Side-chain edits in a minibinder against a NUDIX hydrolase

A phenylalanine on a loop stood out as the only aromatic residue in a site otherwise made of aliphatic, polar and charged groups. The site belonged to the target, a NUDIX hydrolase from Micrococcaceae, and the binder was a 67-residue minibinder. None of these binders was made or assayed, and all structures and binding effects are computed predictions.

Target sequence: MPRQPLVSIDTVPLLVRDGRLHVVLGDRVFEPFLGQAALPGVLLLGNERMHEAALRALESKIGVGAADVLALSGAGVFDNPDRDPRGPTISIVHTAILRPRTALPESGVRAVPLDEARGLPFDHEAIIRRTAGTVLDSLWRDLPLTRALLGSTFSTADAARRERELAAAAGRPEPDTSNLGRTFAKSPLLSKAAAAAEPRGKGKPAALWAWIDAESRPSA

Starting binder sequence: SIRDGQIAMELAHMAWFLLADPGIATAELAKRYEELDALAKENPGLVSPEIGSMIQRVKEEVERRAQ

Here is the predicted structure of the unmutated complex.
């Protein structure tokens, strides 16, 4: 019987923390790559759907339950035969946008700024690089993903920062974000909301945007 | 715990890679089985029926080749 690769389901869990986009990684406790931070991943079971395996990886590897996952979407397939030193695998990747206030375990799990996630085990650096580009290309086209990433309300500055962080992680030139405010003002999806409660030190409120339809709109 | 979850997954992964490789050399199979068995014996509470079944299948293959 010809040898078949195993199927790994790896997840790129994204979290906005302290105004920065992070990827959440779990510390490996076995060889290969003992002690290094890695994307949460599991082997797919024969009676399991891929999204179920992605959620199982989040729970078992970084302690994140389904209630904290705002969006989960496919992010490509990685099939280098040498990606896993234990044997051939294909990785089917999902992006998970996590609730900003997701509690993470006190040890063994790290939130790392997305554009600083380098030198990772397996092919995880390549996975993050391609995923960041895919998310960037999906902004404003995949509205559930965009709303999960930006939140129910967001400033123009925060949206610009998300784009710069994703572009940097994807190895792309810094995007031109100078017209985002005018683009948002003309958008049928957004309304201008009252300025966030500061304090900002300067006294000028930042422009806030809210989604017009009610599905993800915050309760005021 | 997170650590317990990672150990349980490692037991499953070690067994799964061995079961998926029918062409593995007998000496390598025996070596990796001994590592798997040792980890399982250090963590008996983390060996679910499913993990135990996979480990038993690996053990049976090791024994079959030893005949």
């Amino acid at each position: 019987m010809p040898r078949q690769p195993l199927v790994s389901i790896d997840t790129v869990p994204l979290l906005v923390r302290d105004g920065r986009l992070h990827v959440v990684l779990g510390d490996r406790v076995f060889e290969p790559f003992l002690g290094q931070a890695a994307l949460p991943g599991v082997l797919l079971l024969g009676n399991e759907r891929m999204h179920e395996a992605a959620l199982r990886a989040l729970e078992s590897k970084i302690g994140v339950g389904a209630a904290d996952v705002l969006a989960l979407s496919g992010a490509g397939v990685f099939d280098n035969p040498d990606r896993d030193p234990r044997g051939p695998t294909i990785s089917i990747v999902h992006t998970a946008i996590l609730r900003p206030r997701t509690a993470l375990p006190e040890s063994g799990v790290r939130a790392v700024p997305l554009d600083e996630a380098r030198g990772l085990p397996f092919d995880h650096e390549a996975i993050i690089r391609r995923t960041a580009g895919t998310v960037l290309d999906s902004l404003w086209r995949d509205l559930p993903l965009t709303r999960a990433l930006l939140g129910s309300t967001f400033s123009t500055a925060d949206a610009a920062r998300r784009e710069r962080e994703l572009a940097a992680a994807a190895g792309r030139p810094e995007p031109d974000t100078s017209n985002l405010g005018r683009t948002f003002a003309k958008s049928p999806l957004l309304s201008k909301a009252a300025a966030a409660a500061e304090p900002r030190g300067k006294g000028k409120p930042a422009a806030l945007w809210a989604w017009i339809d009610a599905e993800s709109r915050p309760s005021a | 715990s997170i650590r317990d979850g990672q150990i349980a997954m490692e037991l499953a992964h070690m067994a799964w890679f061995l079961l998926a490789d029918p062409g593995i050399a007998t000496a390598e199979l025996a070596k990796r089985y001994e590592e798997l068995d040792a980890l399982a014996k250090e963590n008996p509470g983390l060996v679910s029926p499913e993990i135990g079944s996979m480990i038993q299948r690996v053990k049976e293959e090791v024994e079959r080749r030893a005949q």

Each variant carried one edit to the binder and was compared with the baseline, the best design up to that point.

Q6I replaced the polar amide of Gln6, in the binder's first helix, with a branched hydrocarbon, and was predicted to weaken binding. Neither the starting design nor the variant could be placed reliably on the target, so no particular contact explained the loss.

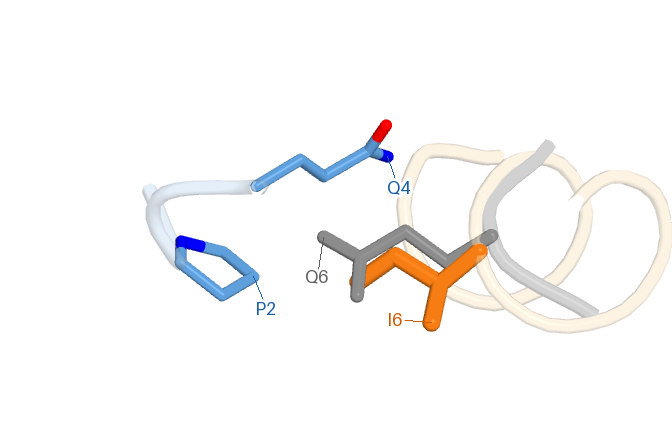
Q6I near target Pro2 and Gln4, with the old binder laid onto the new pose, the old side chain in gray, the new one in orange and target residues in blue. Dashes in these pictures mark polar contacts in a single prediction; the description keeps to bonds found in a majority of the models.

A20W, farther along the same helix, underperformed in silico. A methyl group became a bulky indole that may have been hard to accommodate, although the binder's position was too uncertain to show this.

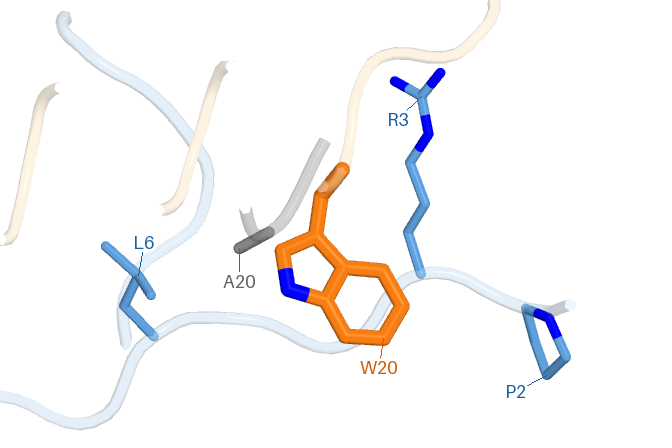
A20W with target Pro2, Arg3 and Leu6.

E10K reversed the charge of binder Glu10, in the first helix, and the predicted effect was negative. With no dependable model of either complex, the result could not be traced to a charged partner.

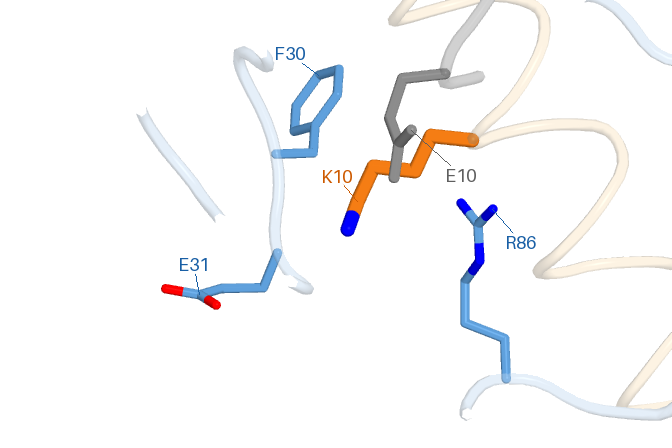
E10K with target Phe30, Glu31 and Arg86.

E10L made the same position hydrophobic, and this variant was predicted to bind more weakly. Its placement was also unresolved. Since lysine and leucine both fell short, the carboxylate itself may have been useful.

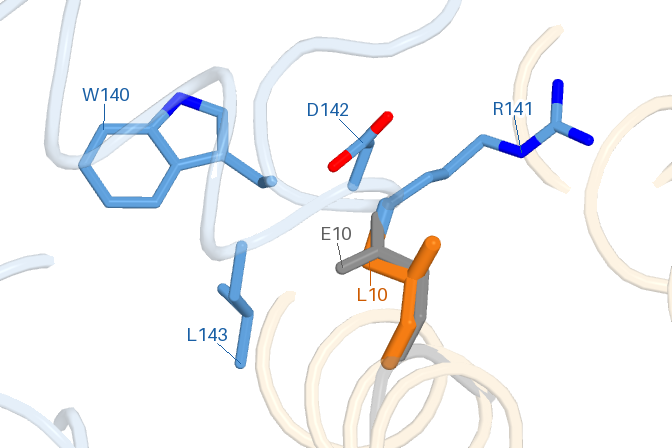
E10L near target Trp140, Arg141, Asp142 and Leu143, with the old binder laid onto the new pose.

F17R exchanged the aromatic ring of binder Phe17, also in the first helix, for a long, positively charged side chain. It was predicted to destabilize the complex. Arginine is costlier to bury than phenylalanine, but there were no trustworthy contacts against which to check that explanation.

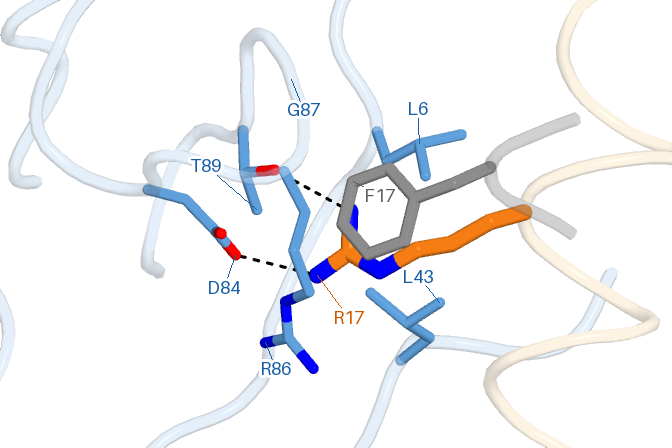
F17R with target Leu6, Leu43, Asp84 and Arg86.

W16Y left predicted binding about the same, and the baseline kept Trp16. A smaller aromatic ring apparently served this first-helix position as well as the indole, though neither gave the binder a well-defined place on the target.

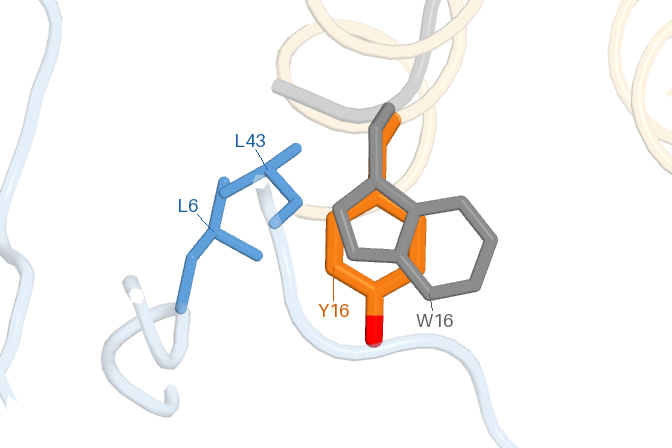
W16Y with target Leu6 and Leu43.

F17H was predicted to weaken binding. Histidine kept a flat ring at binder position 17 while making it smaller and more polar. The interface remained uncertain, but the result suggested that a ring alone was insufficient.

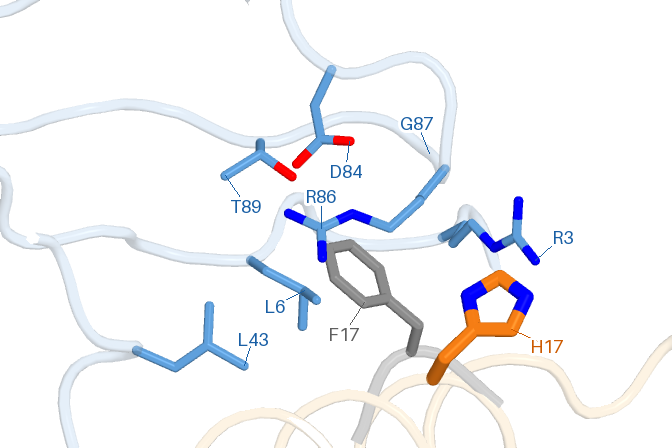
F17H with target Arg3, Leu6, Arg86 and Thr89.

Q6M put a flexible, nonpolar side chain at binder position 6 and underperformed in silico. As isoleucine had done likewise, the glutamine amide may have mattered, although no partner for it could be identified with confidence.

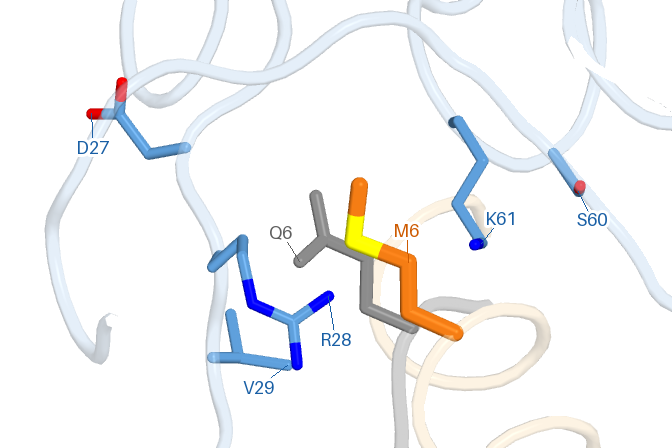
Q6M with target Asp27, Val29, Ser60 and Lys61.

With F17V, the binder was predicted to bind more weakly. Valine preserved hydrophobic character but has less reach than phenylalanine and suits a helix less well. In the absence of a reliable pose, either cause was possible.

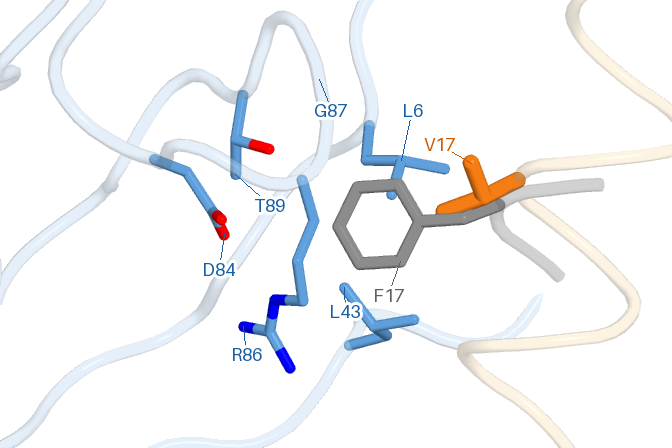
F17V with target Leu6, Leu43, Arg86 and Thr89.

F17Y added only a hydroxyl to the ring, and its predicted effect was negative. The contacts again could not be trusted. Taken together, the edits at binder position 17 suggested a preference for a side chain both large and wholly nonpolar.

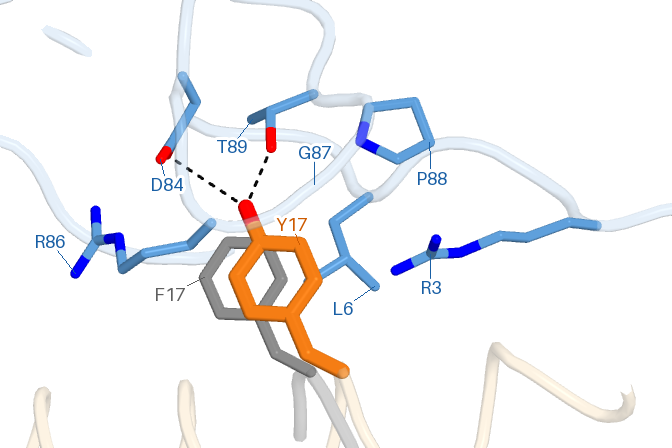
F17Y with target Leu6, Asp84, Arg86 and Gly87.

M9E replaced Met9 in the binder's first helix with glutamate and was predicted to strengthen binding by a large margin. The methionine design had lacked a settled position, whereas Glu9 lay against target Val42, Ser60 and Lys61 and formed a salt bridge with target Arg56. Glutamate offers a short hydrocarbon stem for packing and a negative tip suited to this basic patch. The charge pair probably helped fix the helix in one orientation, and the variant became the baseline.

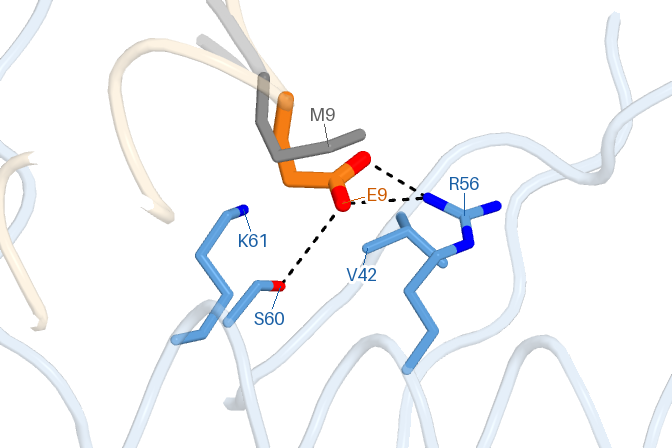
M9E with target Val42, Arg56, Ser60 and Lys61.

I2H, near the start of the first helix, made no clear difference to predicted binding. Binder Ile2 had rested against target Lys61, Ile62 and Pro105. Histidine kept those neighbors, reached target Gly63 and hydrogen-bonded to the backbone of Lys61. Elsewhere, binder His13 gained a hydrogen bond to the backbone of target Leu43, and the backbone of binder Ala20 gained one to target Arg3. However, binder Gln6 lost its hydrogen bond to the backbone of target Asp27 and its contact with Lys61, while binder Ile7 parted from target Phe30. The gains and losses seemed to cancel, and Ile2 stayed.

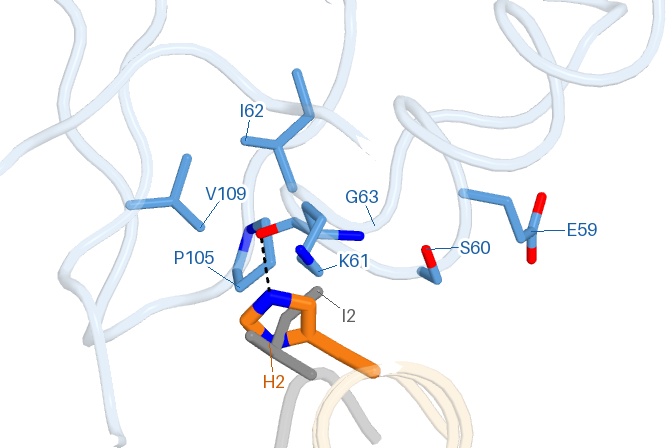
I2H with target Lys61, Ile62, Gly63 and Pro105.

A20E was predicted to destabilize the complex. Both alanine and glutamate touched target Leu6, so the contacts alone did not explain the difference. A carboxylate beside a leucine may have given up water without finding a compensating partner. Along with the earlier tryptophan result, this pointed toward a small, nonpolar residue at binder position 20.

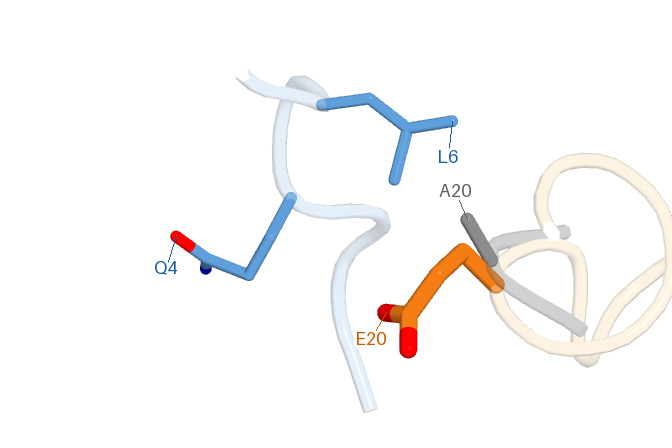
A20E with target Gln4 and Leu6.

The I2E variant underperformed the baseline in silico. Glutamate retained the contact with target Pro105 but lost those that isoleucine had made with target Lys61 and Ile62, and no salt bridge to the lysine formed. Binder His13 gained a hydrogen bond to the backbone of target Leu43 while losing contact with target Arg86, and binder Gln6 lost its bond to the backbone of target Asp27. Histidine at position 2 had also cost that Gln6 bond without an overall penalty, so reduced packing was the likelier cause here.

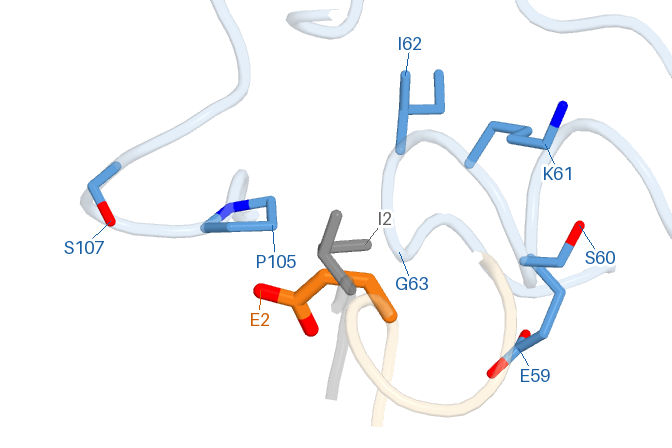
I2E with target Lys61, Ile62 and Pro105.

W16A cut binder Trp16 back to a methyl side chain, and the variant was predicted to bind more tightly. Tryptophan had contacted target Leu6 and Leu43, whereas alanine reached only Leu6, so added contact was not the explanation. The ring may have crowded the interface, or alanine may have steadied the helix. Either reading fitted the neutral result for the still bulky tyrosine, although that variant had lacked Glu9. Ala16 was carried forward with Glu9.

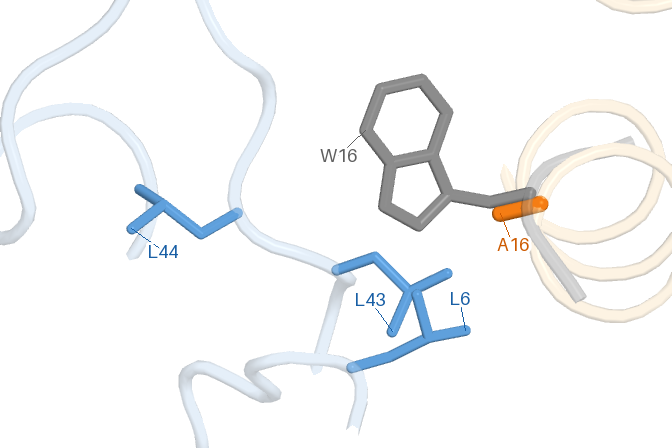
W16A with target Leu6, Leu43 and Leu44.

I7V shortened binder Ile7, in the first helix, by one carbon, and the predicted effect was neutral. Both side chains leaned on the ring of target Phe30, which suggested that the extra carbon contributed little to this hydrophobic contact. The baseline retained isoleucine.

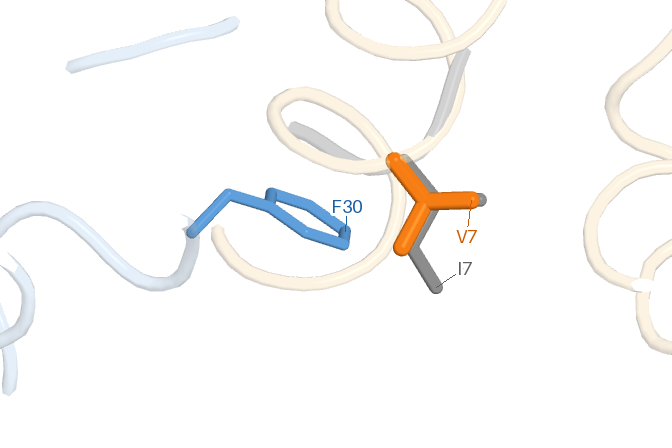
I7V with target Phe30.

A12I enlarged binder Ala12, in the middle of the first helix, and was predicted to stabilize the complex. Alanine had only grazed target Leu43, while isoleucine nestled against both Leu43 and Leu45. Binder Glu9 also gained a hydrogen bond to target Ser60, and binder His13 gained contact with target Val42 while losing a hydrogen bond to target Arg86. The larger hydrocarbon probably filled space beside the leucines, which together with the neighboring adjustments appeared to outweigh the lost bond. Ile12 joined the baseline.

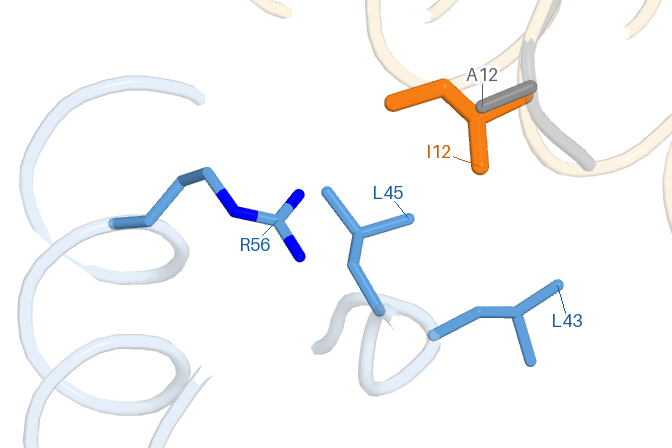
A12I with target Leu43, Leu45 and Arg56.

The best design overall combined M9E, A12I and W16A. It far outperformed the starting design in silico, and its interface was modelled with confidence.

Final binder sequence: SIRDGQIAEELIHMAAFLLADPGIATAELAKRYEELDALAKENPGLVSPEIGSMIQRVKEEVERRAQ

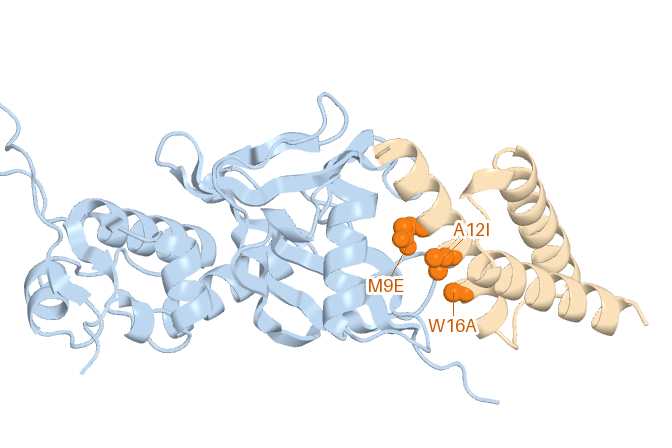
The whole final complex, with the target in pale blue, the binder in pale orange and the side chains that differ from the start as orange spheres.

Against this target, the predictions favored an interface carried mainly by the binder's first helix. The largest gain came from glutamate at position 9, which paired with target Arg56 and, in the final model, hydrogen-bonded to target Ser60. Nearby, hydrophobic bulk helped only in certain places: isoleucine was favored over alanine at position 12, against target Leu43 and Leu45, while alanine was preferred at positions 16 and 20, facing target Leu6. Position 17 favored phenylalanine, which in the final complex lay against target Leu6, Arg86, Gly87 and Thr89.

Target Phe30 was met by binder Ile7, Glu10 and, from the second helix, Leu39, with valine an acceptable substitute at position 7. Binder Gln6 supplied an amide to the backbone of target Asp27, and position 2 accepted isoleucine or histidine against target Lys61 and Ile62. Binder His13 contacted target Val42, Leu43 and Arg86, and binder Asp21, in a loop, formed a salt bridge with target Arg3, although neither position was varied.

The predictions argued against glutamate at binder positions 2 and 20, tryptophan at 16 and 20, and methionine at 9. They also disfavored hydrophobic replacements for Gln6, lysine or leucine in place of Glu10, and smaller or more polar replacements for Phe17, with the caution that those comparisons came from binders whose placement on the target was uncertain.